# Designing an antibody against a DUF4219 domain-containing protein

The target, from a DUF4219 domain-containing protein of Austropuccinia psidii MF-1: MLEKSTETKELNIPTLDGSNYSQWHIRMKIHLQSKDLLDVCEKPLSEDANTTAASKWKKASHEAINIIISRISDRVFLEVVNPTTTEKADLLWSKIKNQYASV

The starting antibody Fv, with each chain numbered sequentially: VH: QVQLVQSGAEVKKPGASVKLSCKASGFTRKIYFISWVRQAPGQGLEWMGEIFPLKKTTNYAQKFQGRVTITADTSTSTAYMELSSLRSEDTAVYYCARAPFNIFTGPGFPRGSGFDSWGQGTLVTVSS VL: DIQMTQSPSSLSASVGDKVTITCHASQGIDDILAWYQQKPGKAPKPLIYAADNLESGVPSRFSGGGSGADYTLTISSLQPEDFATYYCQQYYSTPLTFGQGTKVEIK

Modelled complex:
């Protein structure tokens, strides 16, 4: 995500570094909700989605992923970002939760 | 303050190689691309290739494939471009430029940025 | 590869004039286009990203427009410091490509 997105910086979302998941998660969740992007992070695309719904989901998913990546460290990026998690926001969101929420 | 500082001018003979450096400072994360773009005297801008330093993955313009090698040393935040088998038409100013990481988007998707920082340029002169 | 074609190649205009430069991509690029200003002996300076967003510190007399494959850079009231060559660039896909440039001369 580009540093030119002022919305992420205005919410003062910390950079996820593996020691601050709770602080990062609460603020990121609020930010994503404010942009109507939280649902694509928490739910996969419905198997019954038509082409219009699938396109909207993919668009929102990519936007959410760029926002999330804008507030993660280099180390976290290397652990959670791969071809699969850059395609689907719910997979990136759950990967981050699985890796860092139990710490 | 974000800066890209490049190595100094080079004079080379045809057939030689040149390796240029581009030191990045003021960046807190390494989630970006570094590209090399050249400009022959009186000509336009030509993209040569890029590296994503964090994963060290590269993409090269087909014209330069086989002659260009772009590398990065993350410990010193420095990218390098090596161009081999130099010809007189390789005489140009060589720039490094930074682009933020972005997932490619279509209509209505989040927008990224192009090159938001440029080095000062390095003149490479190739003459017999 | 996506070819970028600028028009005109050069122009002369007076201080205060409205100047429009066009940039045509060989395919749709979804507004994933930047504009740069370059003065002699200097590195390019970012002006506009994502077709119509001004970079920080760029005067409001600069604006971008267009969509699909056809884009414009407009200078609403040309100033003496706007003498430069202007480049469009797509960053939709690699290889990244630039227009050939438009040289703007002040009469």
């Amino acid at each position: 995500m580009l540093e030119k997105s002022t919305e992420t910086k205005e919410l003062n979302i910390p950079t996820l570094d593996g020691s601050n998941y709770s602080q990062w998660h609460i603020r990121m969740k609020i930010h994503l909700q404010s942009k109507d992007l939280l649902d694509v992070c928490e739910k996969p695309l419905s198997e019954d989605a038509n082409t219009t719904a699938a396109s909207k989901w993919k668009k929102a998913s990519h936007e959410a992923i760029n926002i999330i990546i804008s507030r993660i460290s280099d180390r976290v990026f290397l652990e959670v970002v791969n071809p699969t998690t850059t395609e689907k926001a719910d997979l990136l969101w759950s990967k981050i939760k699985n890796q860092y929420a139990s710490v | 303050q974000v800066q890209l500082v490049q190595s100094g001018a080079e004079v080379k003979k045809p057939g030689a190689s040149v390796k240029l450096s581009c030191k990045a400072s003021g960046f807190t994360r390494k989630i970006y691309f570094i590209s090399w773009v050249r400009q022959a005297p009186g000509q336009g801008l030509e993209w040569m290739g890029e590296i994503f330093p964090l994963k060290k993955t590269t993409n090269y313009a087909q014209k330069f494939q086989g002659r260009v090698t772009i590398t990065a040393d993350t410990s010193t935040s420095t990218a390098y471009m090596e161009l081999s088998s130099l010809r007189s038409e390789d005489t140009a100013v060589y720039y490094c430029a930074r682009a933020p990481f972005n997932i490619f988007t279509g209509p209505g998707f989040p927008r990224g940025s192009g090159f938001d920082s440029w080095g000062q340029g390095t003149l490479v002169t190739v003459s017999s | 590869d996506i070819q970028m074609t600028q028009s005109p190649s050069s122009l002369s205009a007076s201080v205060g004039d409205k100047v429009t430069i066009t940039c045509h991509a060989s395919q749709g690029i979804d507004d994933i286009l930047a504009w740069y200003q370059q003065k002699p002996g200097k590195a390019p300076k970012p002006l506009i990203y994502a077709a119509d967003n001004l970079e920080s510190g760029v005067p409001s007399r600069f604006s971008g427009g267009g969509s699909g494959a056809d884009y414009t850079l407009t200078i609403s009231s040309l100033q003496p410091e706007d003498f430069a060559t202007y480049y469009c660039q797509q960053y939709y896909s690699t290889p990244l490509t630039f227009g050939q440039g438009t040289k703007v001369e002040i009469k």

All structures here were computer models, and all effects on binding were predicted from them rather than measured.

## The heavy-chain CDR-H3 and CDR-H1 loops

Round 1 made the heavy-chain changes T105G/F109Y in CDR-H3, and the pair was computed to be about neutral. Neither position held a steady contact with the target before or after, although the antibody sat somewhat differently. The starting design remained the current lead.

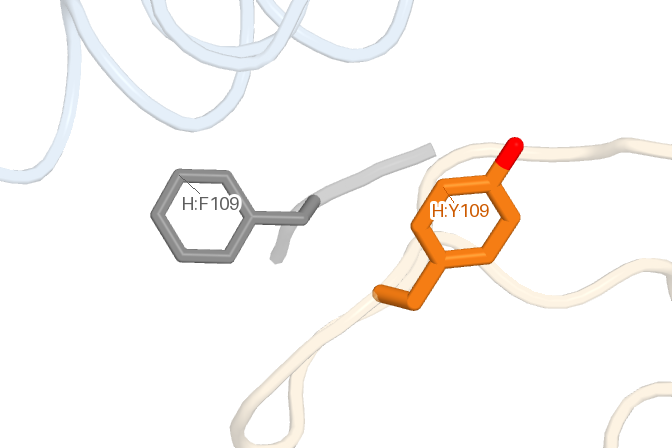
Heavy-chain F109Y, with the old binder laid onto the new pose and no target residue near enough to draw; close-ups show old side chains in gray, new ones in orange and target residues in blue. Dashes in these pictures mark polar contacts in a single prediction; some don't hold up in repeat predictions, and the text doesn't count them.

With heavy-chain R29I in round 2, the antibody was expected to be a much weaker binder. In CDR-H1, Arg29 had hydrogen-bonded to the backbone of the target's Ile69 and Ile72 and rested against Ser70. The variant could not be placed reliably on the target. An isoleucine side chain is short and cannot donate hydrogen bonds, so the change probably removed an anchor. Arg29 stayed.

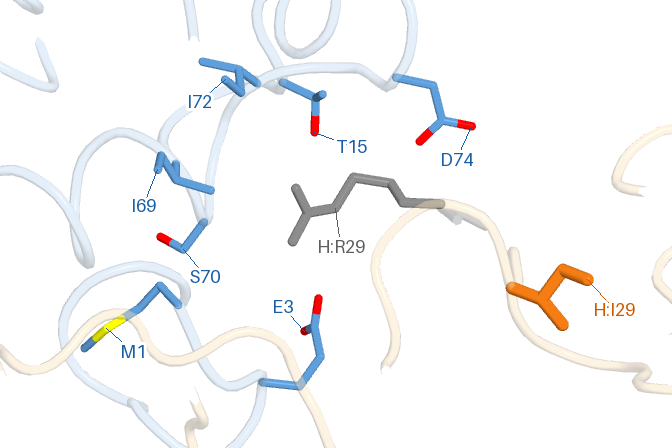
Heavy-chain R29I laid onto the earlier design's pose, with target residues including Ile69, Ser70 and Ile72.

Round 3 tried heavy-chain N102M, which was computed to be favorable. This CDR-H3 position only grazed the target's Asn66, whether it held the polar asparagine or the longer, more hydrophobic methionine, so the contacts did not explain the gain. The Met102 design became the current lead.

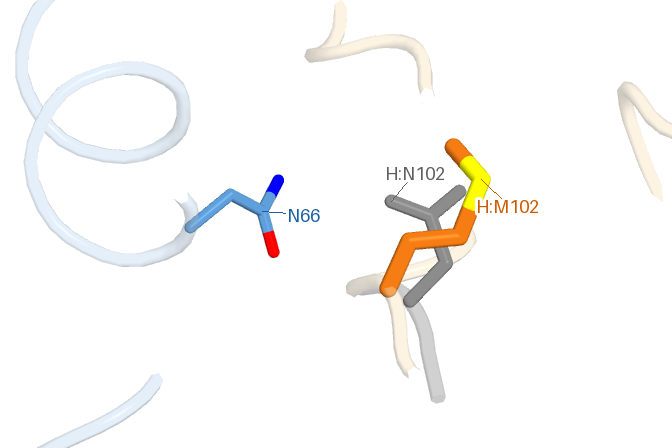
Heavy-chain N102M beside the target's Asn66.

Heavy-chain R98W, in round 4, was computed to be strongly unfavorable. Arg98 had no lasting contact with the target, yet the tryptophan variant gave no trustworthy model of the complex. An arginine at the base of CDR-H3 often helps shape the loop, and a bulky, uncharged ring may have disturbed that support. The change was dropped.

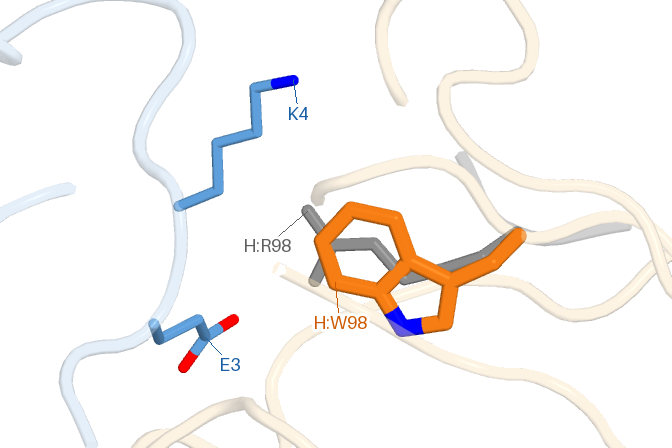
Heavy-chain R98W laid onto the earlier design's pose, near the target's Glu3 and Lys4.

Round 5 brought heavy-chain P100S, and this design was expected to be a far weaker binder. Pro100 had made no steady contact either, and again the variant's placement was uncertain. Proline restricts the backbone, so it may have held neighboring Phe101 in position against the target's Ile69 and Phe77. The current lead kept it.

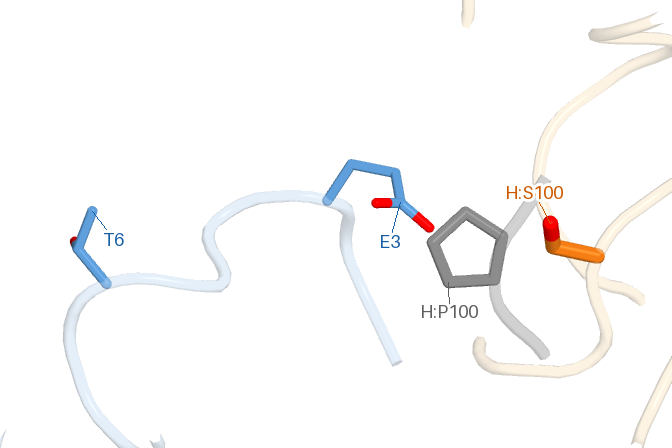
Heavy-chain P100S near the target's Glu3 and Thr6.

## The target surface around Asn66, Asp74 and Phe77

In round 6, heavy-chain K55R/I103N was computed to be very unfavorable. In CDR-H2, Arg55 kept the lysine's contact with the target's Leu78 and its hydrogen bond to the Val81 backbone, but no longer reached Phe77. In CDR-H3, Ile103 had lain against the target's Asn66 and Thr86, with its backbone hydrogen-bonded to Asn66. Asn103 still bonded to Asn66 but gave up the packing.

The antibody moved, bringing heavy-chain Phe104 against the target's Thr86. Lost nonpolar contact was a plausible cause of the decline, though the two changes could not be separated. Neither was kept.

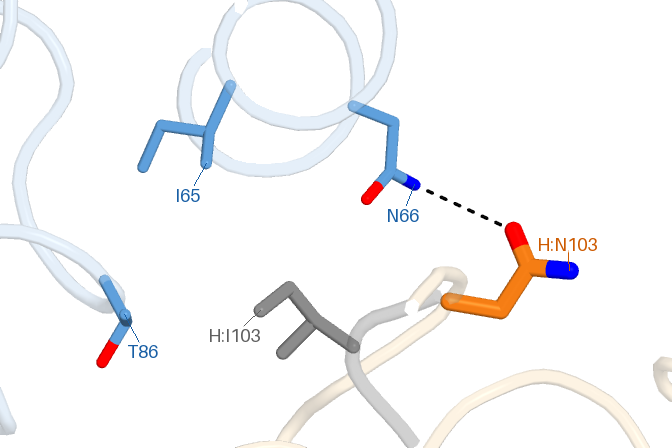
Heavy-chain I103N with the target's Ile65, Asn66 and Thr86.

The round 7 design, heavy-chain Y32H/L54T, was expected to be a weaker binder. Position 32 in CDR-H1 stayed out of steady contact. In CDR-H2, Thr54 preserved the leucine's contacts with the target's Asp74, Phe77 and Leu78 and added a hydrogen bond to Asp74. Heavy-chain Arg98 also gained a salt bridge to the target's Glu7.

However, the antibody shifted, and hydrogen bonds were lost from heavy-chain Arg29, Lys30 and Lys55 to the target's Ile69, Asp74 and Val81, respectively. The new polar contacts apparently did not make up for the old ones, and the current lead stood.

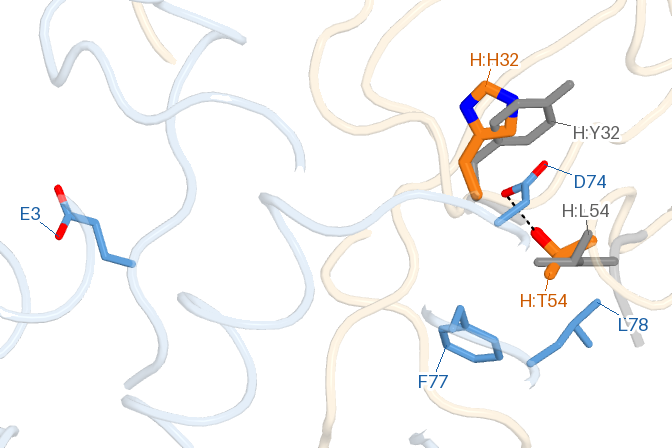
Heavy-chain Y32H/L54T with the target's Glu3, Asp74, Phe77 and Leu78.

Round 8 combined heavy-chain I31L/P110G and was computed to be sharply unfavorable. Leu31 met the target's Phe77 as isoleucine had, and position 110 in CDR-H3 had no steady contact in either form. Elsewhere, heavy-chain Arg29 gained a salt bridge to the target's Asp74 but left Ser70, while heavy-chain Phe109 reached Thr86 and Phe101 came away from Ile69. A reshaped side chain at 31 or a more flexible backbone at 110 could have unsettled the fit. Both changes were discarded.

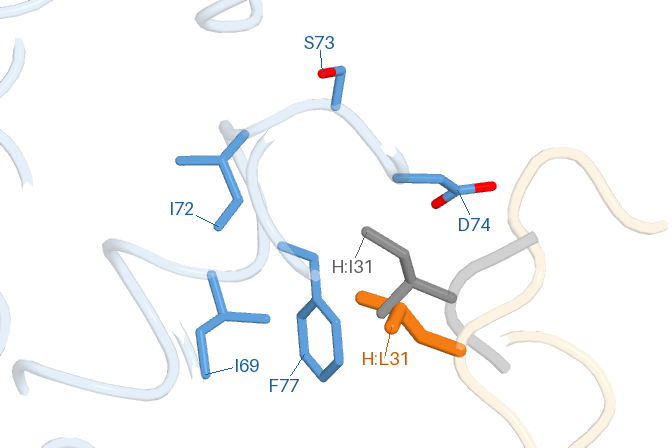
Heavy-chain I31L among the target's Ile69, Ile72, Ser73, Asp74 and Phe77.

## CDR-H2, CDR-H3 and the light-chain edge

Heavy-chain P53L/F109Y came in round 9, giving a design expected to be a stronger binder. Neither position engaged the target steadily before or after, and the hydrogen bond from heavy-chain Lys55 to the target's Val81 backbone disappeared, so the contacts offered no explanation. Replacing the proline may have let CDR-H2 settle differently, but P53L was never tested alone. Both changes entered the current lead.

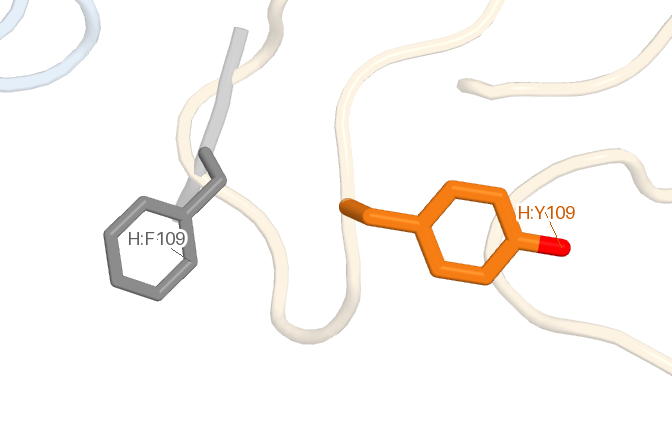
Heavy-chain F109Y, with the old binder laid onto the new pose and no target residue close enough to show.

Round 10 paired heavy-chain F104H/T105G in CDR-H3, and the result was computed to be favorable. His104 only brushed the target's His62, as phenylalanine had. Thr105 had by now come to rest against His62, and glycine reduced that to a light touch. The antibody repositioned, and light-chain Tyr49 came against the target's Lys4. A smaller, more flexible loop tip may have allowed this fit, though neither change could claim the credit alone. The pair was carried forward.

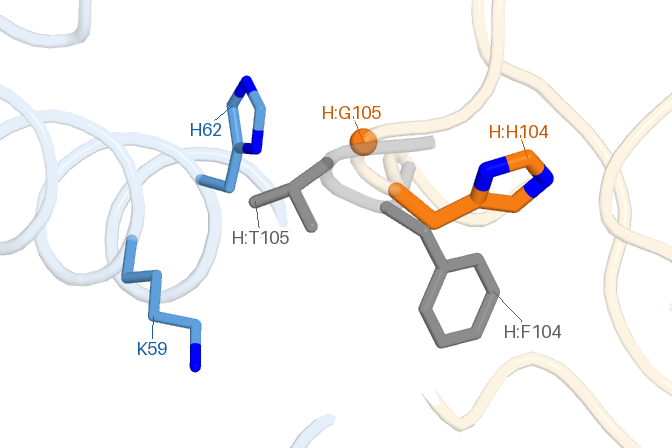
Heavy-chain F104H/T105G near the target's Lys59 and His62.

For light-chain A50G in round 11, predicted binding was about unchanged. This CDR-L2 position had no steady contact with or without its methyl group. Heavy-chain Arg98 gained a salt bridge to the target's Glu3, while heavy-chain Lys30 stopped packing against Asp74, perhaps an even trade. The current lead retained Ala50.

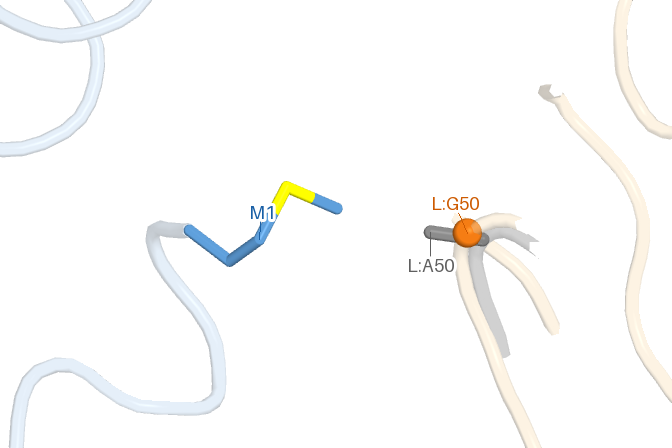
Light-chain A50G near the target's Met1.

Round 12 shortened a CDR-H2 side chain with heavy-chain K55A, which was computed to be roughly neutral. Lys55 had leaned on the target's Leu78, and alanine lost that contact. Meanwhile, heavy-chain Tyr109 formed a hydrogen bond to the target's Val81 backbone. Either the lysine contributed little at this stage or the new bond compensated. The change was not adopted.

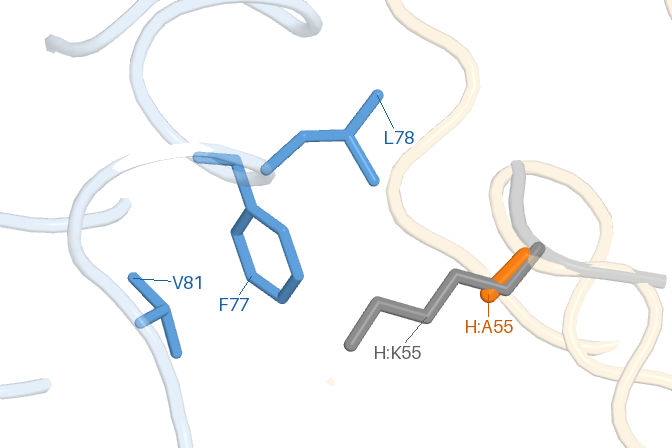
Heavy-chain K55A with the target's Phe77, Leu78 and Val81.

## The target surface from His62 to Thr86

Heavy-chain M102R, in round 13, was expected to give an equally strong binder. Met102 had skimmed the target's Glu3 and Asn66, whereas arginine lay more fully against Asn66 but formed no salt bridge with Glu3. Since both did better than asparagine, directly or by comparison with the current lead, length may have mattered more than charge here. Met102 remained.

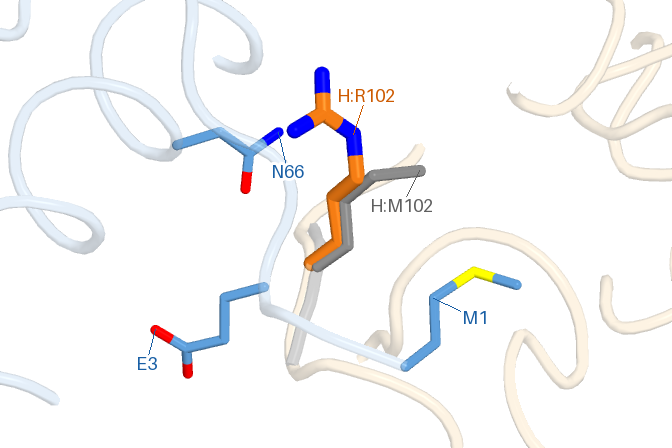
Heavy-chain M102R with the target's Met1, Glu3 and Asn66.

Round 14 tested heavy-chain I103V/Y109F and was computed to make little difference. Val103 preserved the isoleucine's contacts with the target's His62, Ile65 and Thr86, along with its backbone hydrogen bond to Asn66. Tyr109 had by this stage settled against the target's Asn82, Pro83 and Thr86, and phenylalanine kept those contacts and added Val81. The antibody shifted, and light-chain Tyr49 left the target's Lys4. Similar shapes seemed to serve at both positions, and the current lead was unchanged.

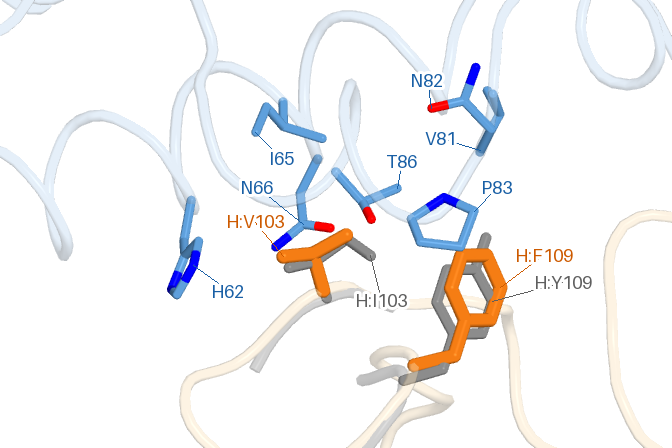
Heavy-chain I103V/Y109F with the target's His62, Ile65, Asn66, Val81, Asn82, Pro83 and Thr86.

With heavy-chain I31R/I103V, the round 15 design was expected to be a weaker binder. Val103 again kept the isoleucine's contacts. Ile31 had sat against the target's Asp74 and Phe77, while Arg31 touched Ile72 and Phe77, formed a salt bridge with Asp74 and hydrogen-bonded to the backbone of Ile69 and Ile72.

Those backbone groups had been the partners of heavy-chain Arg29, which lost them along with its contact to the target's Ser70. The new arginine thus appeared to displace an existing anchor, making it the likelier cause, although it was not tested alone. The pair was set aside.

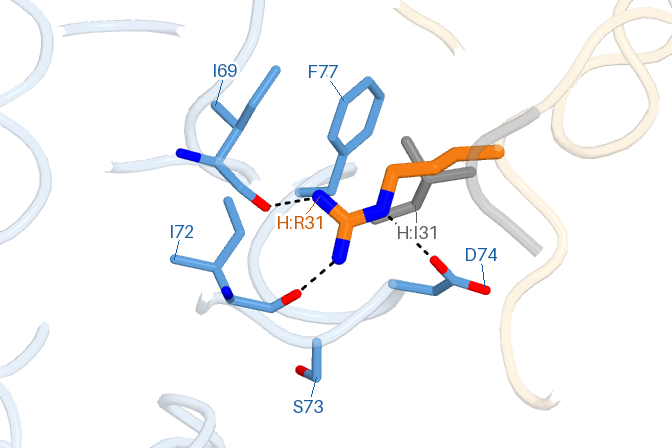
Heavy-chain I31R with the target's Ile69, Ile72, Ser73, Asp74 and Phe77.

Round 16 joined heavy-chain I103E to light-chain E55W, a combination computed to be highly unfavorable. Ile103 had nestled among the target's His62, Ile65 and Thr86, and Glu55 in CDR-L2 had formed a salt bridge with the target's Lys4. No dependable bound arrangement emerged for the variant. Placing a charge against a partly nonpolar patch could have been costly, as could removing the partner of Lys4. Neither change was retained.

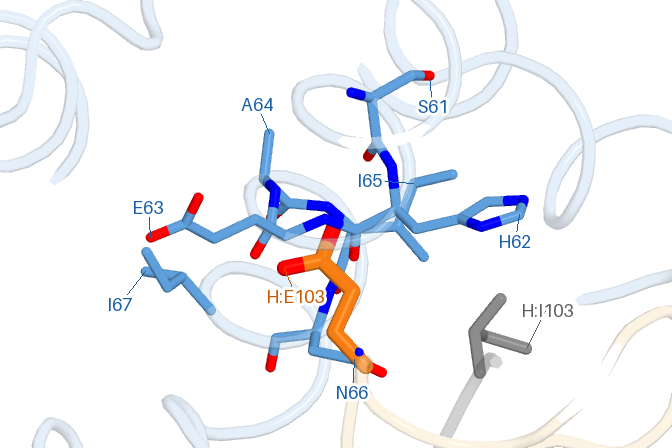
Heavy-chain I103E laid onto the earlier design's pose, with target residues including His62, Ile65 and Asn66.

In round 17, heavy-chain F101P/D116F produced a design expected to be a much weaker binder. Phe101 had pressed against the target's Ile69 and Phe77, but proline only grazed Ile69. At the end of CDR-H3, position 116 lost its faint contact with the target's Lys4. The antibody moved, separating heavy-chain Ile103 from the target's His62 and light-chain Tyr49 from Lys4. Losing the ring at 101 was a likely contributor, though either change could have distorted the loop. The current lead stood.

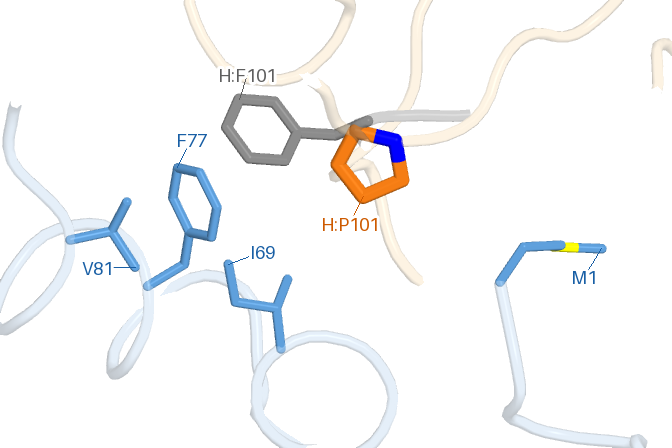
Heavy-chain F101P with the target's Met1, Ile69, Phe77 and Val81.

## What this target wants from a binder

The best design overall came from round 10 and carried heavy-chain P53L/N102M/F104H/T105G/F109Y: VH: QVQLVQSGAEVKKPGASVKLSCKASGFTRKIYFISWVRQAPGQGLEWMGEIFLLKKTTNYAQKFQGRVTITADTSTSTAYMELSSLRSEDTAVYYCARAPFMIHGGPGYPRGSGFDSWGQGTLVTVSS VL: DIQMTQSPSSLSASVGDKVTITCHASQGIDDILAWYQQKPGKAPKPLIYAADNLESGVPSRFSGGGSGADYTLTISSLQPEDFATYYCQQYYSTPLTFGQGTKVEIK

It was expected to be a much stronger binder than the starting antibody, and its interface was modelled with confidence.

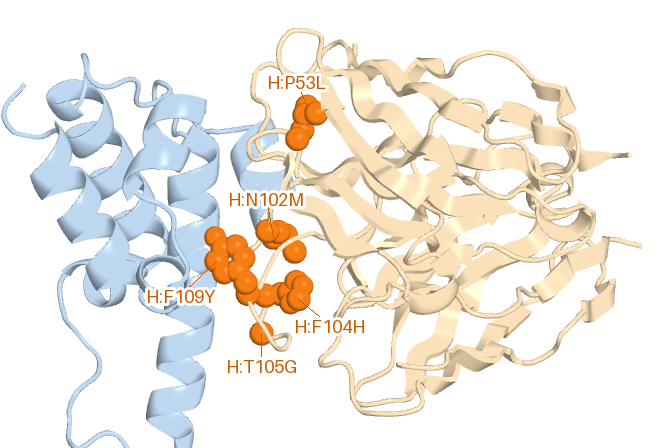
The final complex, with the target in pale blue, the binder in pale orange and the side chains that differ from the start as orange spheres.

The predictions favored heavy-chain Arg29 bonding to the backbone of the target's Ile69 and Ile72, with the heavy-chain Lys30 backbone bonding to Asp74. They also favored hydrophobic side chains around the target's Phe77, supplied by heavy-chain Ile31, Phe52, Leu54 and Phe101.

In CDR-H3, heavy-chain position 103 suited a branched nonpolar residue, isoleucine or valine, facing the target's His62, Ile65 and Thr86. Position 109 suited an aromatic ring near the target's Asn82, Pro83 and Thr86, and position 102 a long side chain. Light-chain Tyr49 and Glu55 met the target's Lys4, though their individual value was not established.

The computed gains came from positions with little or no direct contact, while the main contacting residues stayed in place. Such positions were not all free to vary, since replacing heavy-chain Arg98 or Pro100 was strongly disfavored. The predictions also argued against designs with a polar or charged residue at heavy-chain 103, proline at 101 or a competing arginine at 31, although each came with a second change. New hydrogen bonds and salt bridges brought no predicted gain when established contacts were lost alongside them.